Designing a nanobody against an anti-sigma factor antagonist

The target is an anti-sigma factor antagonist from Actinomycetes.

Target sequence: MSPLTTTHHATATGPVLRVGGDLDYEHAPALREHVERVVLTPGQCLTVDLSDLQFCDSSGITALLAARRHTQAAGAALVLAHVPANTLRILAIVGLDQVFTIHPGSGTV

Starting nanobody, numbered sequentially rather than by an antibody scheme: QVQLQESGGGLVQAGGSLRLSCAASGRTSSIFTMGWFRQAPGKEREFVAAVIWSIGFRYNADSVKGRFTISRDNAKNTVSLQMNSLKPEDTAVYYCAAVPVDPGTGLHGPYWGQGTQVTVSS

A model of the two together, with the target as the first chain:
């Protein structure tokens, strides 16, 4: 079981939030709290980089939806990047791959 | 473990409306999301709309946004799809789907209904 790690940095188009470890029931609140600390202005894009994500379940998916709602309330967009193949499969099962904007490189390296 | 029963399909003229309903029975307390997919002849099954059961979050495909509305009746374990401004392109078999989650082991399924035909004539 990997503890959740969350860090972010600014870029020209908006912040990049890197999420690693296990995104599950226990750790989902920490993600939500971090997203609330990210400064977003209208027209920016929050990129959620999932390259280090080890596990994601239904609680994790719900936390990502909460992050999306937060960015939309700020007038910004949310993009998922480097989504692991297993997580992408789960999103497709529930139809949420149609809701999230997912960077083309997801499901691979 | 989850059984789904659709109703409300039929034939309607373009511009018309239909309301689909899907009732879940069996192990319904474990449902994470419930919604609708559709399959037109010669095409793959595609997502239409769904709701995250526990939080009531509703979402739909862009192709039906503004025309279709999903709603939930938690007391009856039922989702409904109100379809307005129907087009011939909406002609398909509509399938109810449920995706349960088990504690500790995660999502499984989906479970599918038998489907209900929606035909939109010009």
């Amino acid at each position: 079981m990997s503890p959740l790690t969350t860090t972010h940095h600014a870029t020209a188009t908006g912040p990049v939030l890197r999420v690693g470890g296990d995104l599950d029931y226990e750790h989902a609140p920490a993600l939500r709290e971090h997203v609330e600390r990210v400064v977003l202005t209208p027209g920016q894009c929050l990129t959620v980089d999932l390259s280090d994500l080890q596990f994601c379940d239904s609680s994790g998916i719900t936390a990502l939806l909460a992050a999306r709602r937060h960015t939309q309330a700020a007038g910004a967009a949310l993009v998922l990047a480097h989504v692991p193949a297993n997580t992408l499969r789960i999103l497709a099962i529930v139809g949420l791959d149609q809701v999230f904007t997912i960077h083309p490189g997801s499901g691979t390296v | 473990q989850v059984q789904l029963q659709e109703s409300g399909g039929g034939l309607v003229q373009a511009g018309g409306s239909l309301r689909l309903s899907c009732a879940a029975s069996g192990r319904t307390s474990s449902i994470f999301t419930m919604g609708w997919f559709r399959q037109a002849p010669g095409k793959e099954r595609e997502f239409v709309a769904a709701v995250i059961w526990s939080i009531g979050f509703r979402y739909n495909a862009d192709s039906v946004k503004g025309r279709f509305t999903i709603s939930r009746d938690n007391a009856k374990n039922t989702v409904s799809l109100q379809m307005n401004s129907l087009k011939p392109e909406d002609t398909a078999v509509y399938y109810c789907a449920a995706v349960p989650v088990d504690p500790g082991t995660g999502l499984h399924g989906p479970y599918w209904g038998q489907g209900t035909q929606v035909t939109v004539s010009s």

All structures and outcomes here are computed predictions, not measurements, and real binding may differ.

Trial 1. With the starting nanobody as the template, Phe57Arg in CDR2 ranks far lower. The original ring rests against the target's Leu65, while the mutant cannot be placed reliably on the target. A flexible, positively charged side chain is probably a poor partner for that leucine, especially with the target's Arg68 and Arg69 nearby.

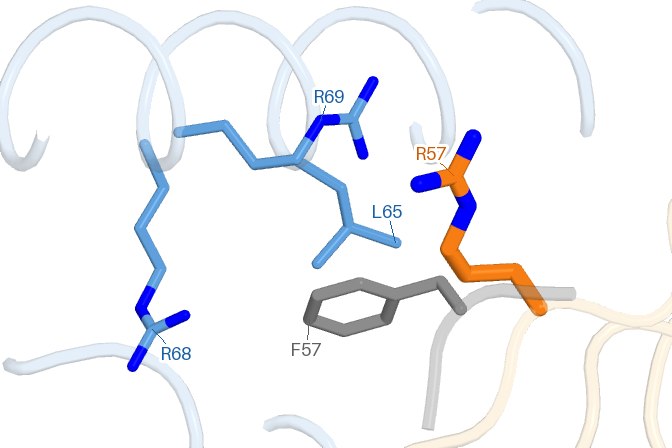
Phe57Arg near target Leu65, Arg68 and Arg69, with the old side chain in gray, the new one in orange and target residues in blue. Dashes in these pictures mark polar contacts in a single prediction; the description keeps to bonds found in a majority of the models.

Trial 2. Phe32Gly in CDR1 makes the modelled interface deteriorate sharply. Phe32 covers the target's Ser58, Ile61 and Val94, and without it no convincing complex forms. Glycine presumably leaves this largely nonpolar patch bare and may also loosen the loop.

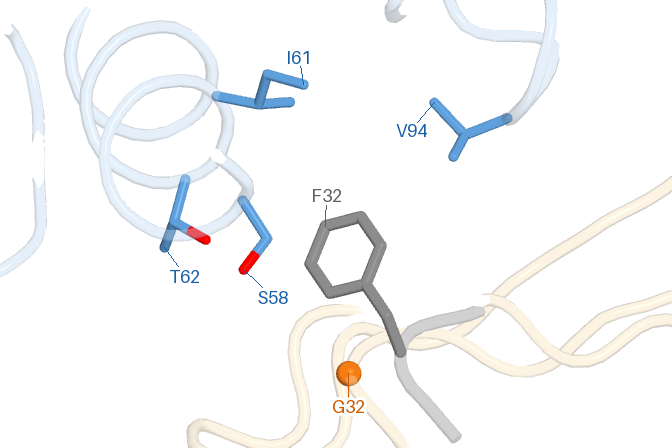
Phe32Gly beside target Ser58, Ile61, Thr62 and Val94.

Trial 3. Tyr59Ile in CDR2 is expected to give a much weaker binder. Tyr59 hydrogen bonds to the backbone of the target's Val94 and lies against its Gly95, Leu96 and Val99. The mutant's placement is uncertain, plausibly because isoleucine is shorter and has no polar group to make that bond.

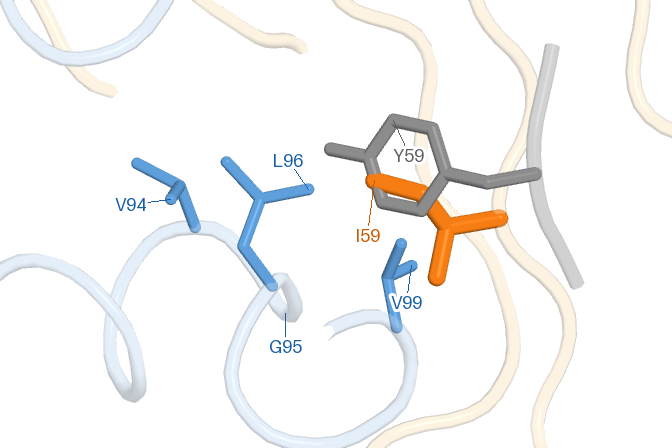
Tyr59Ile with target Val94, Gly95, Leu96 and Val99.

Trial 4. Tyr59Trp is far inferior by the score, with no dependable binding position. Tryptophan is aromatic and can donate a hydrogen bond, but its ring is wider and its donor sits elsewhere, so it probably cannot reproduce tyrosine's fit at the target's Val94 and Gly95.

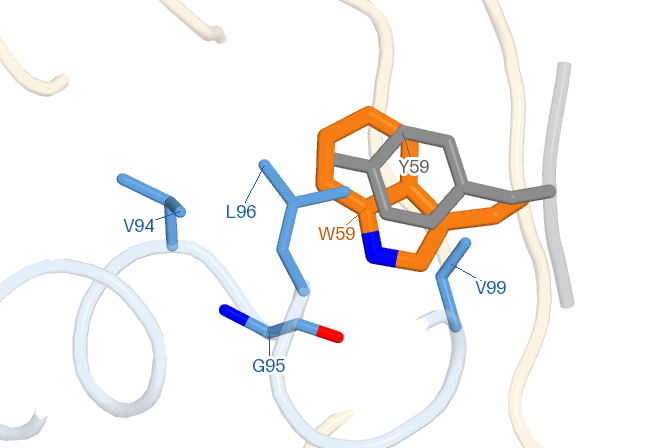
Tyr59Trp with target Val94, Gly95, Leu96 and Val99.

Trial 5. Tyr59Met also ranks far lower and leaves the complex ill defined. Methionine can adapt to a nonpolar surface but has neither ring nor hydroxyl. Together, these substitutions suggest that the site needs tyrosine's particular shape and hydrogen bonding, so the template keeps Tyr59.

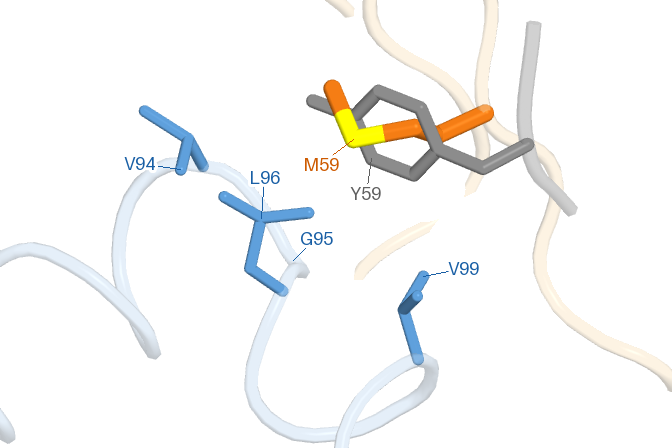
Tyr59Met with target Val94, Gly95, Leu96 and Val99.

Trial 6. Under Phe32Trp/Thr33Arg/Phe57Tyr/Pro110Val, the modelled interface deteriorates badly. In the template, Thr33 joins Phe32 against the target's Val94, Phe57 meets Leu65, and Pro110 in CDR3 only grazes Ile93. Extra bulk and charge near Val94 could explain why the mutant has no reliable placement, but no single mutation can be blamed.

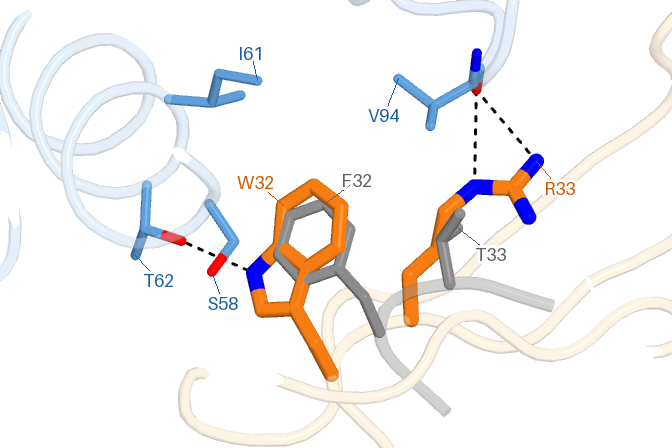
Phe32Trp and Thr33Arg near target Ser58, Ile61, Thr62 and Val94.

Trial 7. Pro110Tyr leaves the ranking essentially unchanged. The tyrosine makes fuller contact with the target's Ile93 than proline does, while the nanobody's framework residue Phe47 loses touch with the target's Gln98. Gain and loss may cancel, and the template keeps its proline.

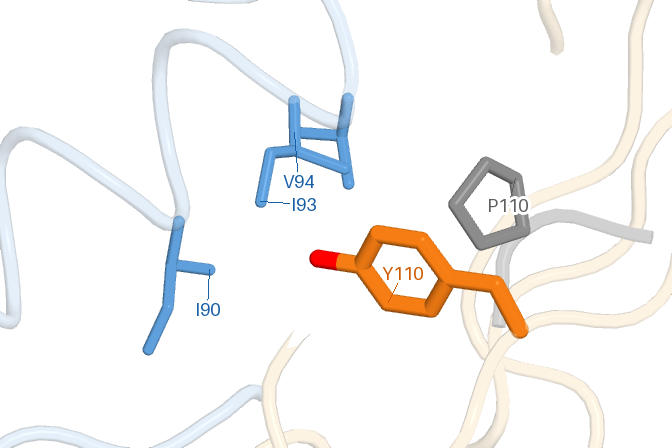
Pro110Tyr beside target Ile90, Ile93 and Val94.

Trial 8. Phe32Val/Phe57Gln/Val99Trp/Pro110Ala is predicted to bind much more weakly. It removes the rings that cover the target's Ile61 and Leu65, trims the proline near Ile93, and enlarges the nanobody's Val99, which sits against target Ile93 and Val94. No credible complex emerges, and lost packing cannot be separated from possible crowding.

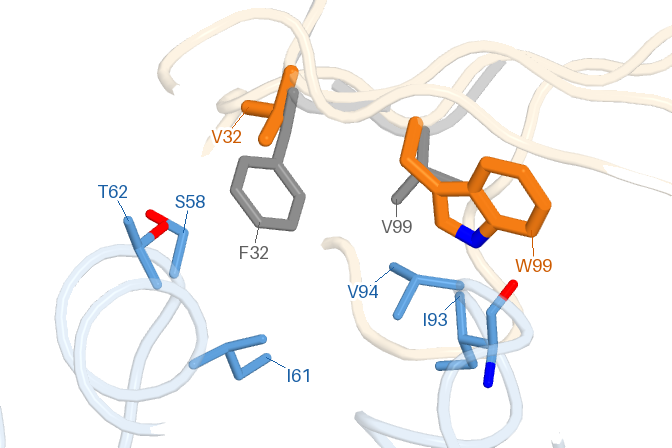
Phe32Val and Val99Trp, laid onto the template's pose, near target Ser58, Ile61, Thr62, Ile93 and Val94.

Trial 9. Phe32Leu ranks far below the template. Leucine is still hydrophobic, yet the mutant has no settled position on the target. Spanning the target's Ser58, Ile61 and Val94 seems to take the reach and flat face of a ring.

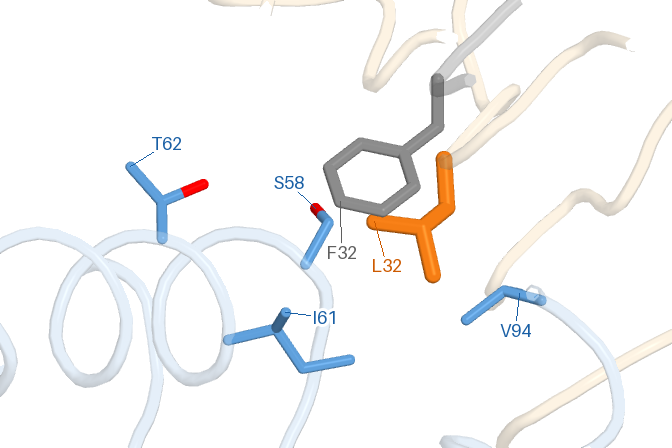
Phe32Leu beside target Ser58, Ile61, Thr62 and Val94.

Trial 10. With His108Phe in CDR3, the modelled interface improves, and the mutant becomes the template. Neither side chain touches the target consistently at this stage, and the nanobody's Val99 loses its contact with target Ile93. The contacts do not explain the gain, although a less polar ring may suit the neighborhood of the target's Ile61 and Ile90.

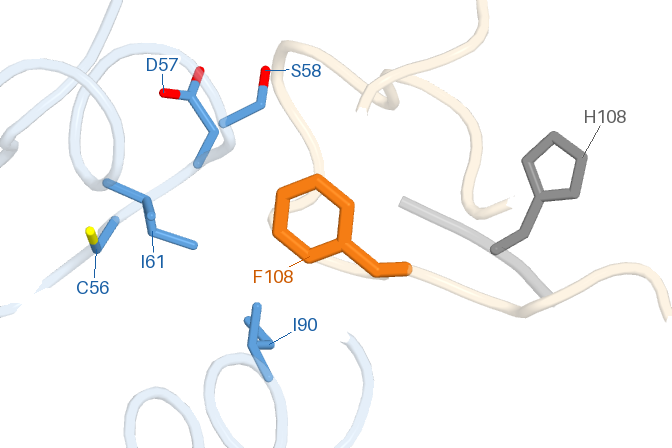
His108Phe near target Cys56, Asp57, Ser58, Ile61 and Ile90.

Trial 11. Gly109Thr is superior by the score and is carried forward. This CDR3 position makes no lasting target contact with either residue, but the nanobody's Val99 regains its hold on target Ile93. Threonine allows fewer backbone conformations than glycine, so it may steady the loop.

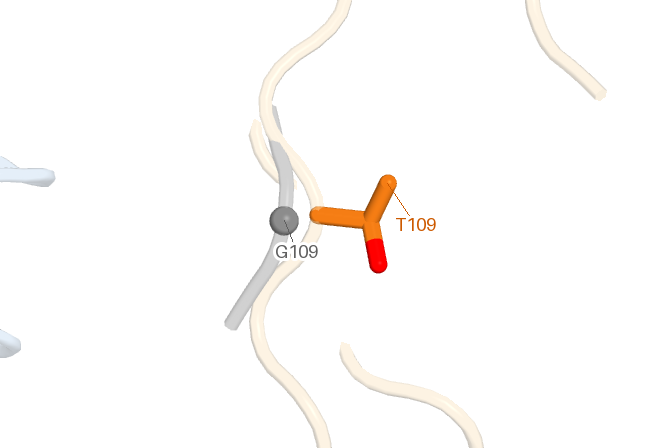
Gly109Thr, with no target residue close enough to be drawn.

Trial 12. Gly56Asp in CDR2 ranks about level with the template and is not kept. Neither residue engages the target steadily, which probably explains why the added negative charge matters so little.

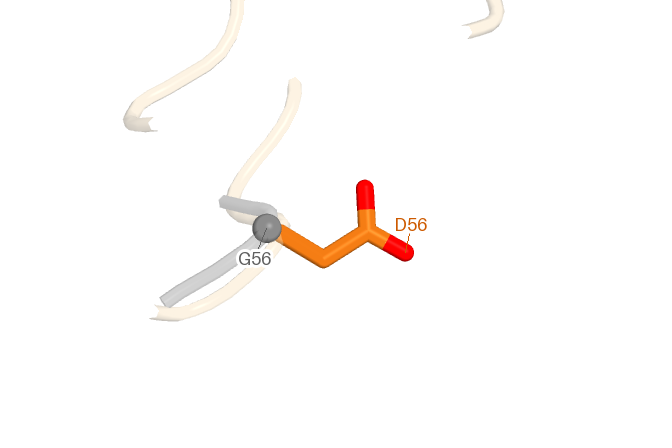
Gly56Asp, with no target residue near enough to show.

Trial 13. Phe32Tyr/Trp53Pro/Gly56Asp/Leu107Ala is expected to be a stronger binder, and all four mutations enter the template. Tyr32 keeps the ring contacts with the target's Ser58 and Ile61 and adds a hydrogen bond to Thr62, though it and Tyr59 both stop packing against target Val94. Nanobody positions 53, 56 and 107 have no consistent target contact before or after. The new bond is an appealing explanation, and Gly56Asp did little alone, but the gain can only be credited to the group.

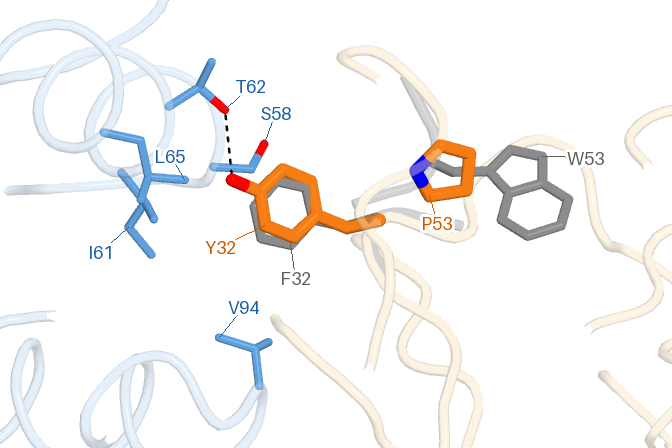
Phe32Tyr and Trp53Pro with target Ser58, Ile61, Thr62, Leu65 and Val94.

Trial 14. Gly104Arg in CDR3 makes no real difference to the modelled interface. Like the glycine, the arginine finds no regular partner on the target and probably faces solvent. The template stays as it is.

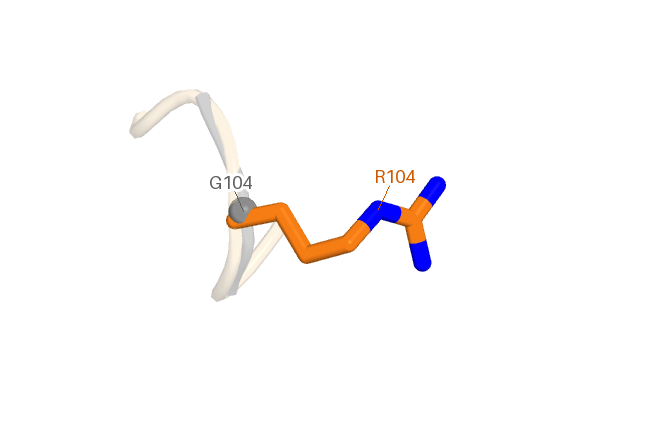
Gly104Arg, with no target residue within drawing range.

Trial 15. Tyr32Ser ranks much lower. Serine only brushes the target's Ser58, giving up the Ile61 contact and the hydrogen bond to Thr62. The nanobody's Thr33, Phe47 and Val99 also slip away from target Val94, Gln98 and Ile93 respectively, while its Ile55 picks up target Leu65. A hydroxyl alone seems insufficient, as the ring appears to seat the wider interface.

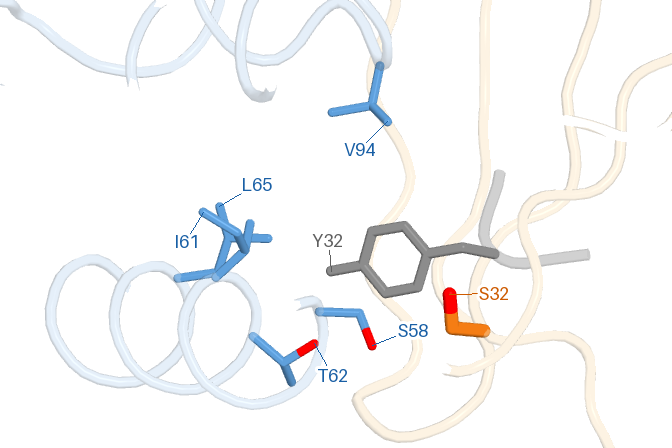
Tyr32Ser beside target Ser58, Ile61, Thr62, Leu65 and Val94.

Trial 16. Thr33Lys in CDR1 is far inferior by the score. The compact threonine tucks against the target's Val94, whereas the lysine mutant has no trustworthy placement. A long, charged side chain probably fits poorly on this nonpolar surface, which would also be consistent with the Thr33Arg combination in trial 6.

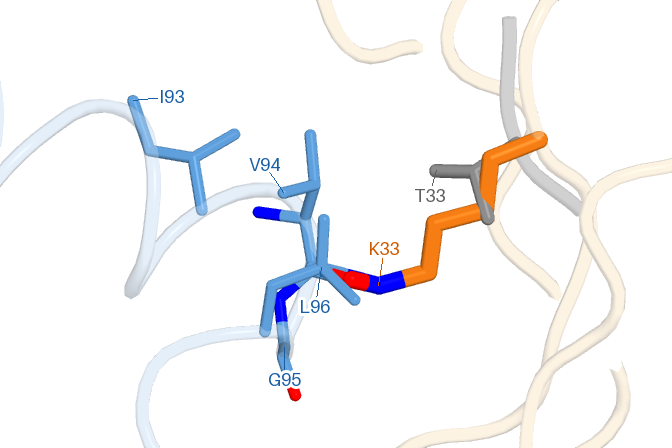
Thr33Lys near target Ile93, Val94, Gly95 and Leu96.

Trial 17. Phe57Tyr ranks about the same as the template and is not adopted. Phe57 now touches the target's Leu65 and Val99. Tyrosine keeps Leu65, loses Val99 and hydrogen bonds to the target's Arg68, apparently an even trade.

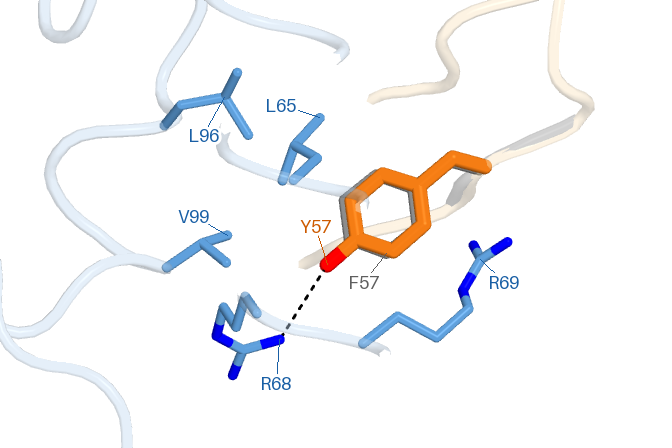
Phe57Tyr with target Leu65, Arg68, Arg69, Leu96 and Val99.

The best design is the template from trial 13, carrying Phe32Tyr/Trp53Pro/Gly56Asp/Leu107Ala/His108Phe/Gly109Thr. It ranks far higher than the starting nanobody, and its interface is predicted with confidence.

Final sequence: QVQLQESGGGLVQAGGSLRLSCAASGRTSSIYTMGWFRQAPGKEREFVAAVIPSIDFRYNADSVKGRFTISRDNAKNTVSLQMNSLKPEDTAVYYCAAVPVDPGTGAFTPYWGQGTQVTVSS

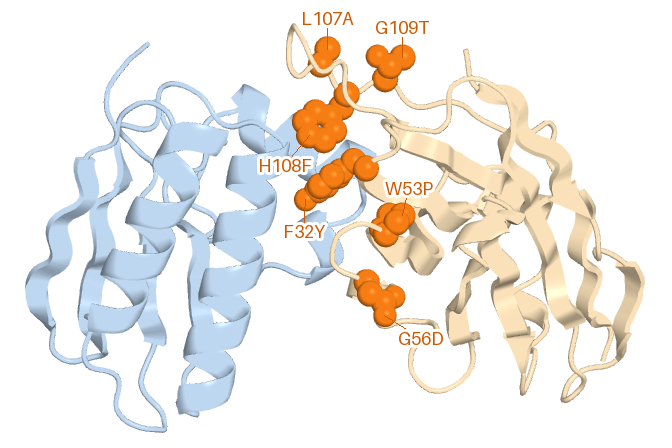
The final complex, with the target in pale blue, the nanobody in pale orange and side chains that differ from the start as orange spheres.

On this target, the predictions favor aromatic rings spread over a mostly nonpolar, helical surface. Nanobody position 32 wants a phenylalanine or tyrosine over target Ser58 and Ile61, with tyrosine also reaching Thr62. Position 59 wants tyrosine, bonded to the target's Val94 backbone and lying along Gly95, Leu96 and Val99. Position 57 takes either phenylalanine or tyrosine against target Leu65. In the final model, Phe108 has also settled against the target's Asp57, Ser58, Ile61, Ile90 and Val94.

Smaller nanobody side chains fill in around these rings: Thr33 on target Val94, Val99 on Ile93 and Val94, Pro110 on Ile93, Ile55 on Thr62 and Val101 on Ser58. Framework Phe47 covers the target's Gly95 and Gln98. Threonine is preferred to glycine at nanobody position 109, perhaps for its effect on the loop.

The predictions argue against small or aliphatic residues at nanobody position 32, replacing Tyr59, and long, positively charged side chains at 33 or 57. Charge is tolerated away from the contact surface, at 56 and 104, but brings no clear benefit on its own.